Scientist: The target is a STAS domain-containing protein from Nocardia.

Target sequence: MSSSRELPEPSNRSSMRPMDSLSVLVQREDMRSTAICMGEIDCATADQLYSAVIGALIDHTTETVEIDLTGVTFFGAAGLRVLSRLHDTAQRHSKTVTVDRISPAVRRVLAITGLEQLRHTPVRDGRL

Starting nanobody, numbered sequentially along its chain: EVQLVESGGGLVQAGGSLRLSCVASGITLGDDVLAWYRQPPGNERDWVATIVGRLKIYADSVKGRFTVSRDNAKNTLYLQMNSLEPEDTATYYCWDYDNEIWGQGTLVTVSS

The two are predicted to dock like this:
Amino acid sequence: MSSSRELPEPSNRSSMRPMDSLSVLVQREDMRSTAICMGEIDCATADQLYSAVIGALIDHTTETVEIDLTGVTFFGAAGLRVLSRLHDTAQRHSKTVTVDRISPAVRRVLAITGLEQLRHTPVRDGRL
Amino acid sequence: EVQLVESGGGLVQAGGSLRLSCVASGITLGDDVLAWYRQPPGNERDWVATIVGRLKIYADSVKGRFTVSRDNAKNTLYLQMNSLEPEDTATYYCWDYDNEIWGQGTLVTVSS
């Protein structure tokens, strides 16, 4: 691992009016669904991500939902909370959520928060 | 005023234990993404642990020895540190990722 990790800093996001644009396309292949995300994940769009993935996750034939974040240009604390909620829900339904494909913006946030483990099959505490 | 205040640091023998507290005022921690960092003397601040919802993640160097938790009724984040080693000597800071604020730090010194 590298000898230093970036520290979180107060964000200085652009003052341009945000377009509340996040698109989530869900593609189903047998018992696996992929939620392909494009745009920004912040407090304005996080519920949209959650709703789309939950819709795929609760389908009775779906066993795994992969969230593809390669098209994500901004990823804030609200995104981390959604990912945590989705893993919790998937575990309750005995299903899997993975986040293996991520943009540089998402990678940075996961690295500074130590949440890179969310990219892989999580190691779960068996007790909830 | 919005602030995070760490406490519980001090001098402890190797093998000992300490519990750090980070109390928030002016904000409610709720389900915020919260973390502990530490800065060893003369070194950069390093990540220690993160808590979001029920998820608790630790740096490899502290895994199995440290436990992060929160008590929303007390608006407080905790770090339980067991089996302390001299390499754990550092100033410990809490960070609220949602509100983007640092605490002021509490010094932990582990003697051999």

Colleague: All the structures and outcomes here are model predictions, untested by experiment.

Scientist: What happens with proline in place of Gly53, in the binder's CDR2?

Colleague: The design underperforms in silico. Gly53 only grazes the target's Ser84, whereas proline makes a backbone hydrogen bond to it and rests against the target's Arg81. But the neighboring Val52 loses those same interactions, so the rigid proline may simply rearrange the loop at its neighbor's expense. Glycine stays.

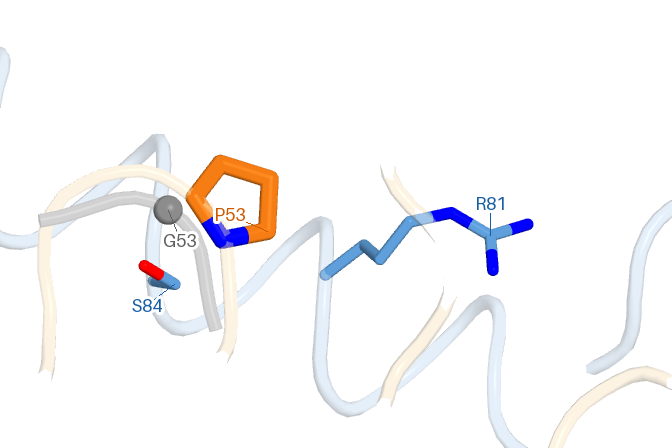
Proline in place of Gly53 near Arg81 and Ser84, with the old side chain gray, the new one orange and target residues blue. In every panel, a dashed line is a polar contact in that particular model; only those that persist from model to model count as bonds in the text.

Scientist: And asparagine in place of Asp98, in CDR3?

Colleague: Computed binding goes down. Asp98 sits against the target's Ala77 and forms a salt bridge with its Arg81. Asparagine has a similar shape but no charge, and hardly reaches either. The pose also shifts, and the binder's Trp47 stops packing against the target's Thr113.

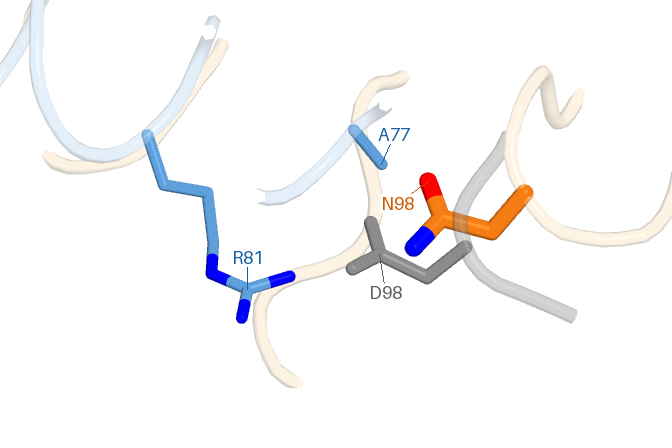
Asparagine in place of Asp98, with the target's Ala77 and Arg81.

Scientist: What about alanine in place of Asp98?

Colleague: It also comes out behind in the prediction. The salt bridge disappears, leaving a faint contact with the target's Ala77. The binder's Val33 and Trp95 gain packing around the target's Thr113, apparently too little to replace the charge pair. Aspartate stays.

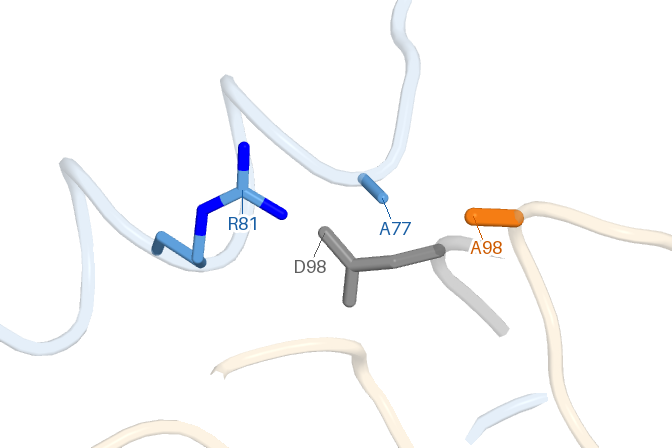
Alanine in place of Asp98, beside the target's Ala77 and Arg81.

Scientist: How does leucine in place of Val52, in CDR2, fare?

Colleague: It outperforms the parent in silico and becomes the new parent. Valine lies against the target's Arg81, Ser84 and Leu115. Leucine keeps the packing on Arg81 and Ser84 and reaches the target's Leu80, while giving up Leu115 and a backbone hydrogen bond to Ser84. The longer hydrophobic side chain probably fits this helix face better.

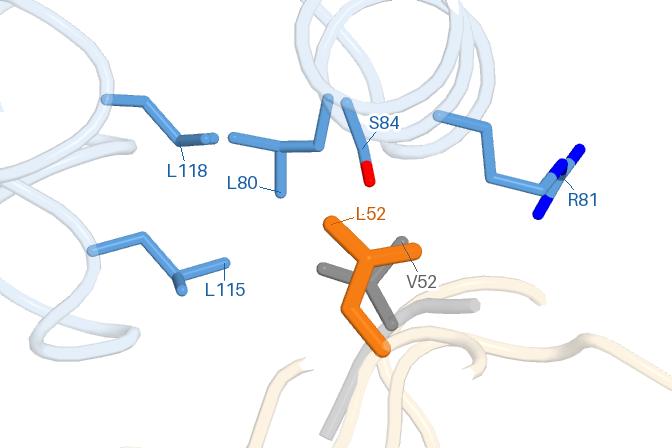
Leucine in place of Val52, among the target's Leu80, Arg81, Ser84, Leu115 and Leu118.

Scientist: What does asparagine in place of Asp32 do in CDR1?

Colleague: Computed binding is about the same, so the parent stands. Both residues merely brush the target's Arg81. Unlike Asp98, this aspartate has no salt bridge to lose.

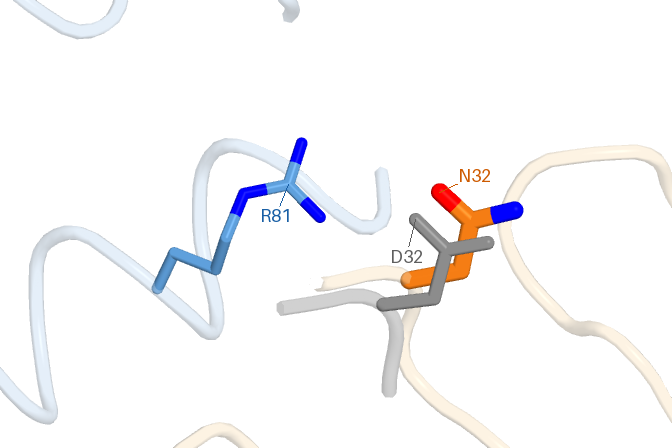
Asparagine in place of Asp32, near the target's Arg81.

Scientist: Suppose we put serine in place of Asp98.

Colleague: That design falls far behind in the prediction. Serine is short and neutral, loses the salt bridge and scarcely contacts the target's Ala77 or Arg81. Elsewhere, the binder's Tyr37 and Trp95 lose contacts with the target's N-terminal stretch, and its Arg54 comes close to the target's like-charged Arg92. The loss shared by all the replacements at 98 is the negative charge, which is probably what matters there.

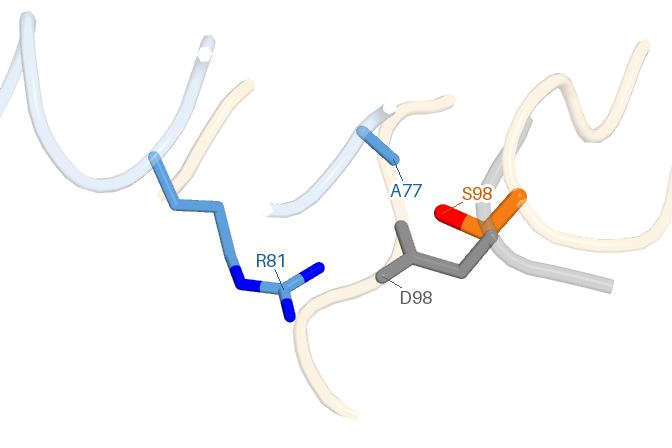
Serine in place of Asp98, with the target's Ala77 and Arg81.

Scientist: And tyrosine in place of Thr50, in CDR2?

Colleague: Computed binding goes down sharply. Thr50 hydrogen-bonds to the backbone of the target's Thr113 and nestles against its Leu115. With tyrosine the complex has no reliable predicted arrangement, so I can't describe new contacts. The ring may be too large for the space.

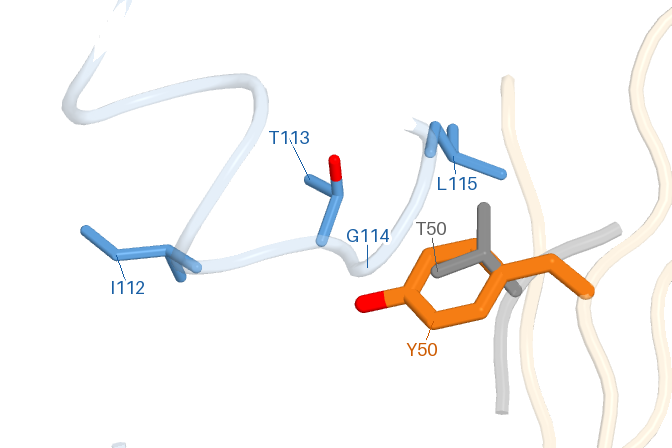
Tyrosine in place of Thr50, by the target's Ile112, Thr113, Gly114 and Leu115.

Scientist: What about something smaller than tyrosine, isoleucine in place of Thr50?

Colleague: It too underperforms by a wide margin in silico, again with the binder's placement uncertain. Isoleucine branches like threonine, but it is bulkier and lacks the hydroxyl for bonding to the target's backbone.

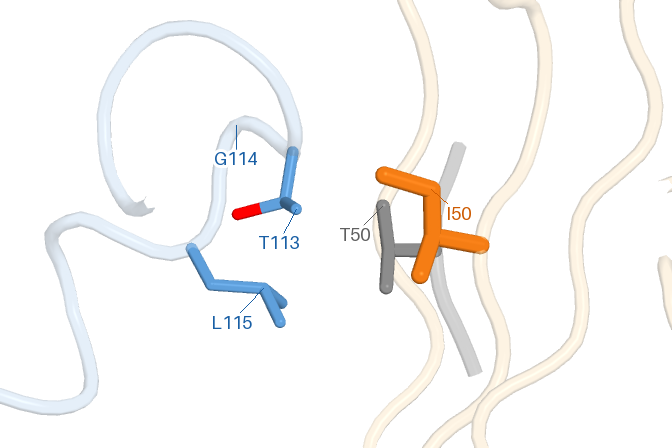
Isoleucine in place of Thr50, next to the target's Thr113, Gly114 and Leu115.

Scientist: And a polar option, glutamine in place of Thr50?

Colleague: It comes out far behind in the prediction, with no trustworthy binding geometry. Glutamine can form hydrogen bonds, so polarity alone seems insufficient. All these replacements are larger than threonine, which suggests a tight site needing a short hydrogen-bonding group. Threonine stays.

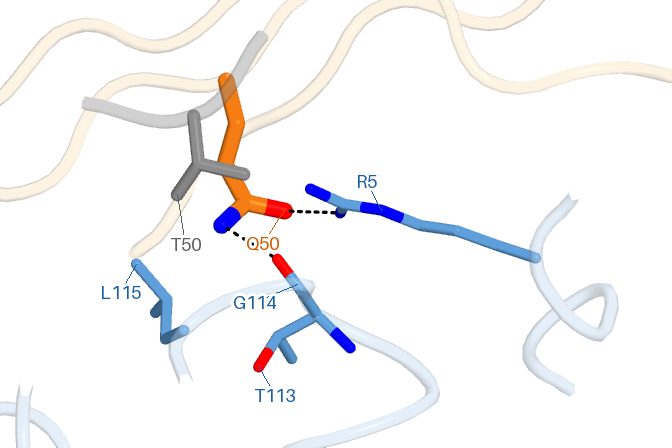
Glutamine in place of Thr50, with the target's Arg5, Thr113, Gly114 and Leu115.

Scientist: Back in CDR1, what happens with tryptophan in place of Asp32?

Colleague: The design is roughly level with the parent in silico and isn't kept. Even this large ring only skims the target's Arg81, as aspartate does. Position 32 seems to lie at the margin of the interface, where size and charge matter little.

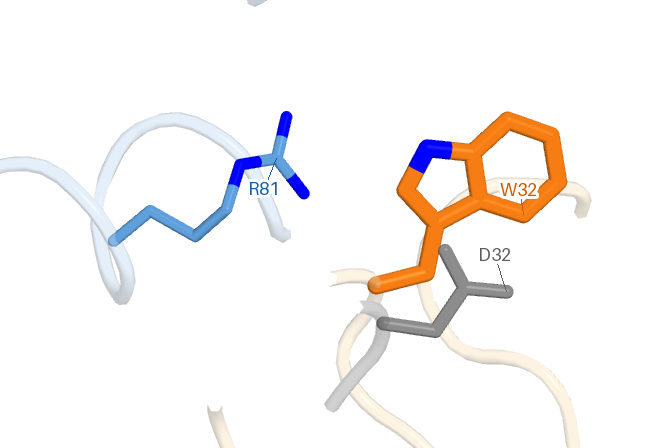
Tryptophan in place of Asp32, near the target's Arg81.

Scientist: How about serine in place of Tyr97, in CDR3?

Colleague: Computed binding goes down, and tyrosine stays. Its ring covers a largely hydrophobic patch formed by the target's Gly76, Ala77, Leu80, Val109, Ile112 and Thr113. Serine retains only glancing contact with Ala77 and Leu80, presumably leaving that patch poorly filled.

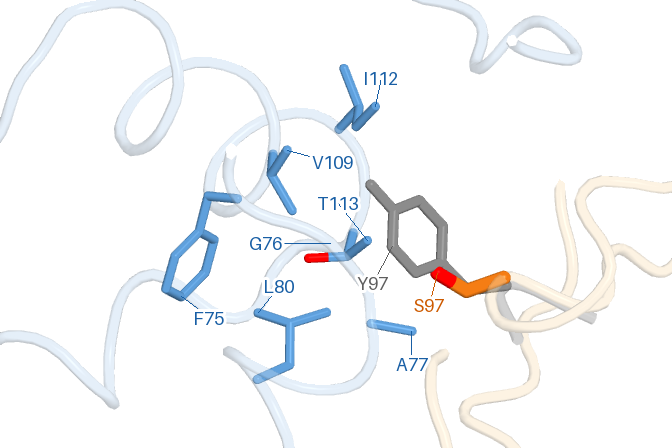
Serine in place of Tyr97, facing the target's Gly76, Ala77, Leu80, Val109, Ile112 and Thr113.

Scientist: And serine in place of Ile57, in CDR2?

Colleague: This one comes out ahead in the prediction and becomes the parent. Isoleucine leans on the target's Leu115, while serine hydrogen-bonds to the backbone of its Gly114. The pose shifts: the binder's Leu52 now meets Leu115, and its Tyr37 and Arg45 lose their packing on the target's N-terminal stretch. A small polar residue seems to suit this loop's backbone, though the shift may also contribute.

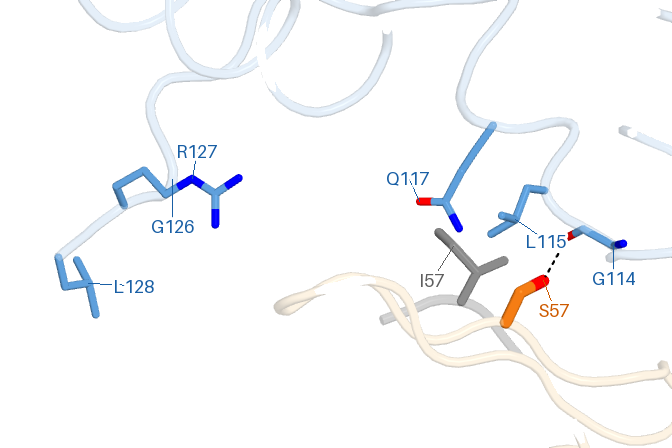
Serine in place of Ile57, near the target's Gly114, Leu115 and Gln117.

Scientist: What does phenylalanine in place of Tyr97 do?

Colleague: Computed binding goes up, and the change is carried forward. The ring keeps tyrosine's contacts in this parent, with the target's Ala77, Leu80, Val109 and Thr113, and adds Gly76. The binder's Trp95 also settles against the target's Ile112 and Thr113, and its Leu55 against Leu115. Removing the hydroxyl probably lets the ring sit more comfortably in nonpolar surroundings.

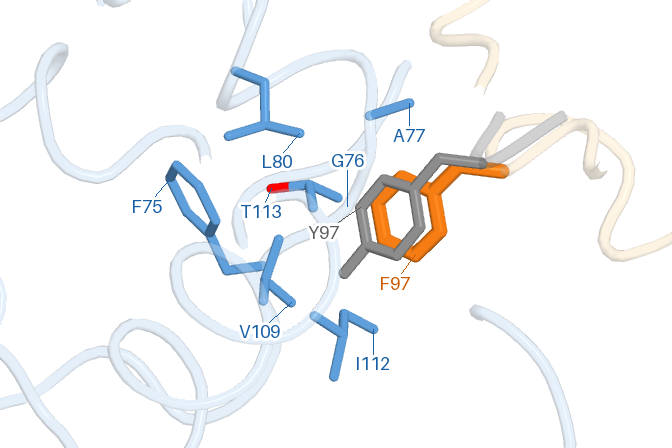
Phenylalanine in place of Tyr97, among the target's Gly76, Ala77, Leu80, Val109 and Thr113.

Scientist: What about alanine in place of Val33, in CDR1?

Colleague: It underperforms the parent in silico. Valine presses against the target's Ala77 and Leu80, but alanine hardly reaches even Leu80. The binder's Asp31 loses its salt bridge with the target's Arg81, and Trp95 comes away from the target's Ile112 and Thr113. N-terminal contacts return without making up the difference. Valine's bulk seems to support the surrounding interface, and it stays.

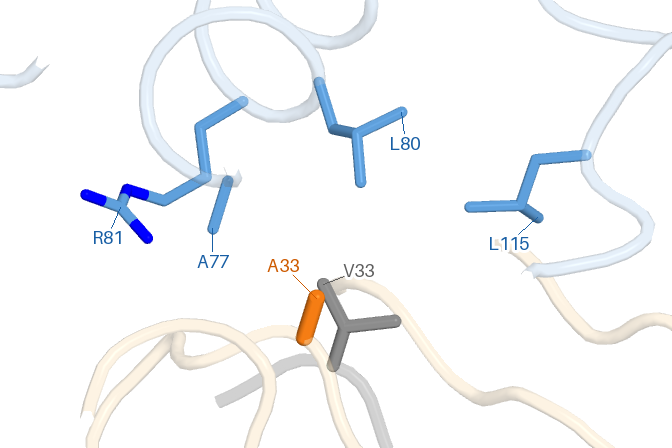
Alanine in place of Val33, with the target's Ala77, Leu80, Arg81 and Leu115.

Scientist: Suppose we put tyrosine in place of Ser57.

Colleague: Computed binding drops steeply, so serine remains. Tyrosine lies against the target's Leu115 and Gln117 but gives up the hydrogen bond to its Gly114. The binder's Leu52 and Leu55 both lose Leu115, and Leu52 also loses the target's Arg81. As with isoleucine, a bulky residue here may keep its neighbors from packing well.

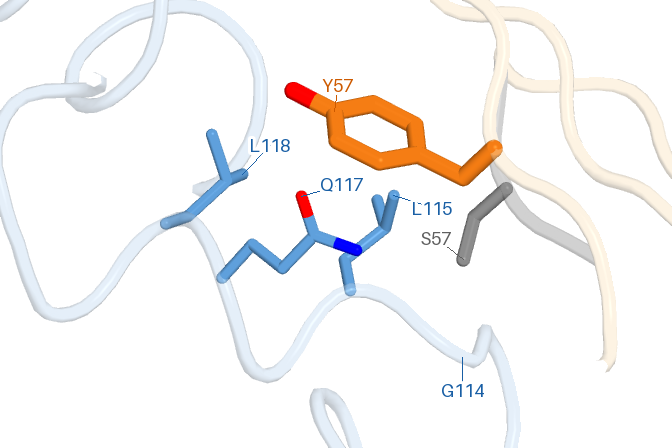
Tyrosine in place of Ser57, by the target's Gly114, Leu115, Gln117 and Leu118.

Scientist: And next door, threonine in place of Lys56?

Colleague: The prediction is essentially a tie, and the parent keeps lysine. Lysine has only marginal contact with the target's Gln117, while threonine makes a hydrogen bond to it through the binder's backbone. The contacts don't explain why that brings no gain.

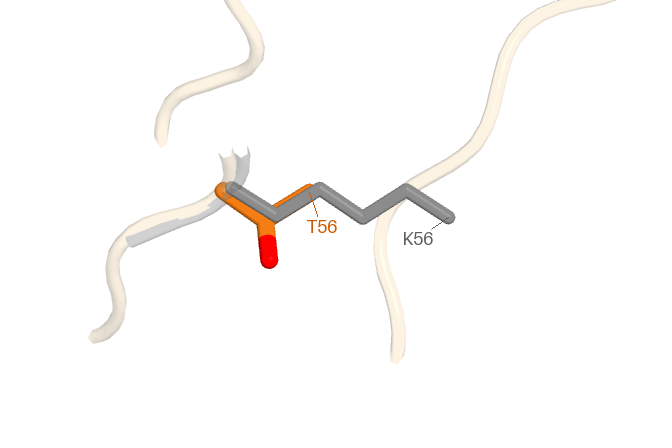
Threonine in place of Lys56, with no target residue close enough to be drawn.

Scientist: How does asparagine in place of Phe97 fare?

Colleague: It comes out far behind in the prediction. Of the target patch under the ring, asparagine holds only Ala77, and the binder's Trp95 loses the target's Ile112 and Thr113. Renewed N-terminal contacts don't rescue it. Like serine, it is probably too small and polar for this site.

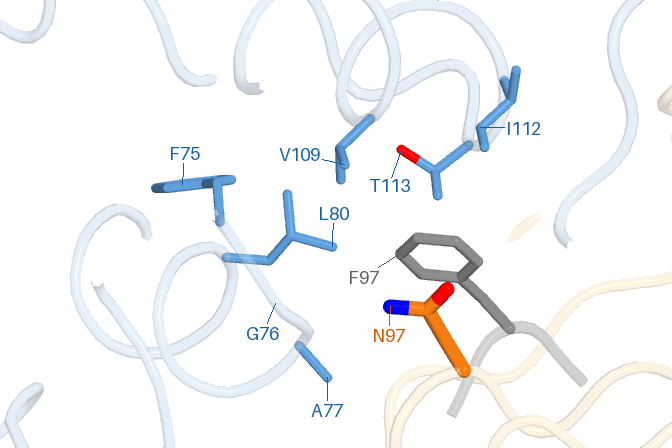
Asparagine in place of Phe97, facing the target's Gly76, Ala77, Leu80, Val109 and Thr113.

Scientist: Which design is best overall, then?

Colleague: The one with leucine in place of Val52, serine in place of Ile57 and phenylalanine in place of Tyr97. It far outperforms the starting nanobody in silico, and its interface is predicted with confidence.

Final sequence: EVQLVESGGGLVQAGGSLRLSCVASGITLGDDVLAWYRQPPGNERDWVATILGRLKSYADSVKGRFTVSRDNAKNTLYLQMNSLEPEDTATYYCWDFDNEIWGQGTLVTVSS

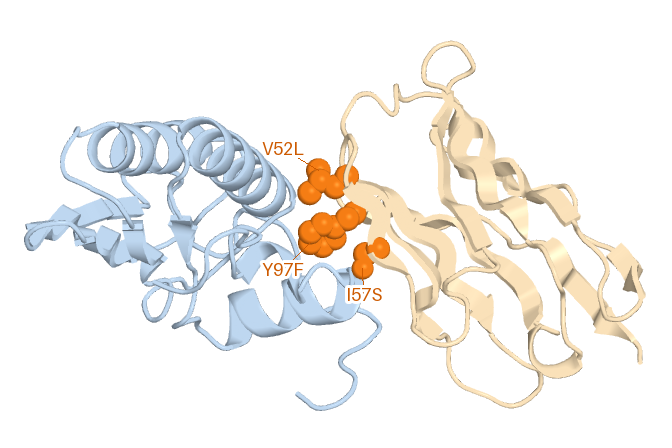
The whole final complex, with the target pale blue, the binder pale orange and the side chains that differ from the start as orange spheres.

Scientist: So what does this target want from a binder?

Colleague: The predictions favor hydrophobic cover for the target's Ala77, Leu80, Val109 and Leu115, supplied by the binder's Phe97, Val33 and Leu52, with Leu55 and Trp95 packing alongside. They favor a negative charge at binder position 98 to pair with the target's Arg81, which the binder's Asp31 also engages. The target's backbone from Ile112 to Gly114 takes hydrogen bonds from the binder's framework Tyr37 and Trp47, and from short hydroxyl-bearing residues, Thr50 and Ser57.

In the binder, the predictions argue against bulk at 50 or 57, small polar residues at 97, a neutral residue at 98, alanine at 33 and proline at 53. Positions 32 and 56 tolerate the changes tried, and packing on the target's N-terminal stretch appears dispensable.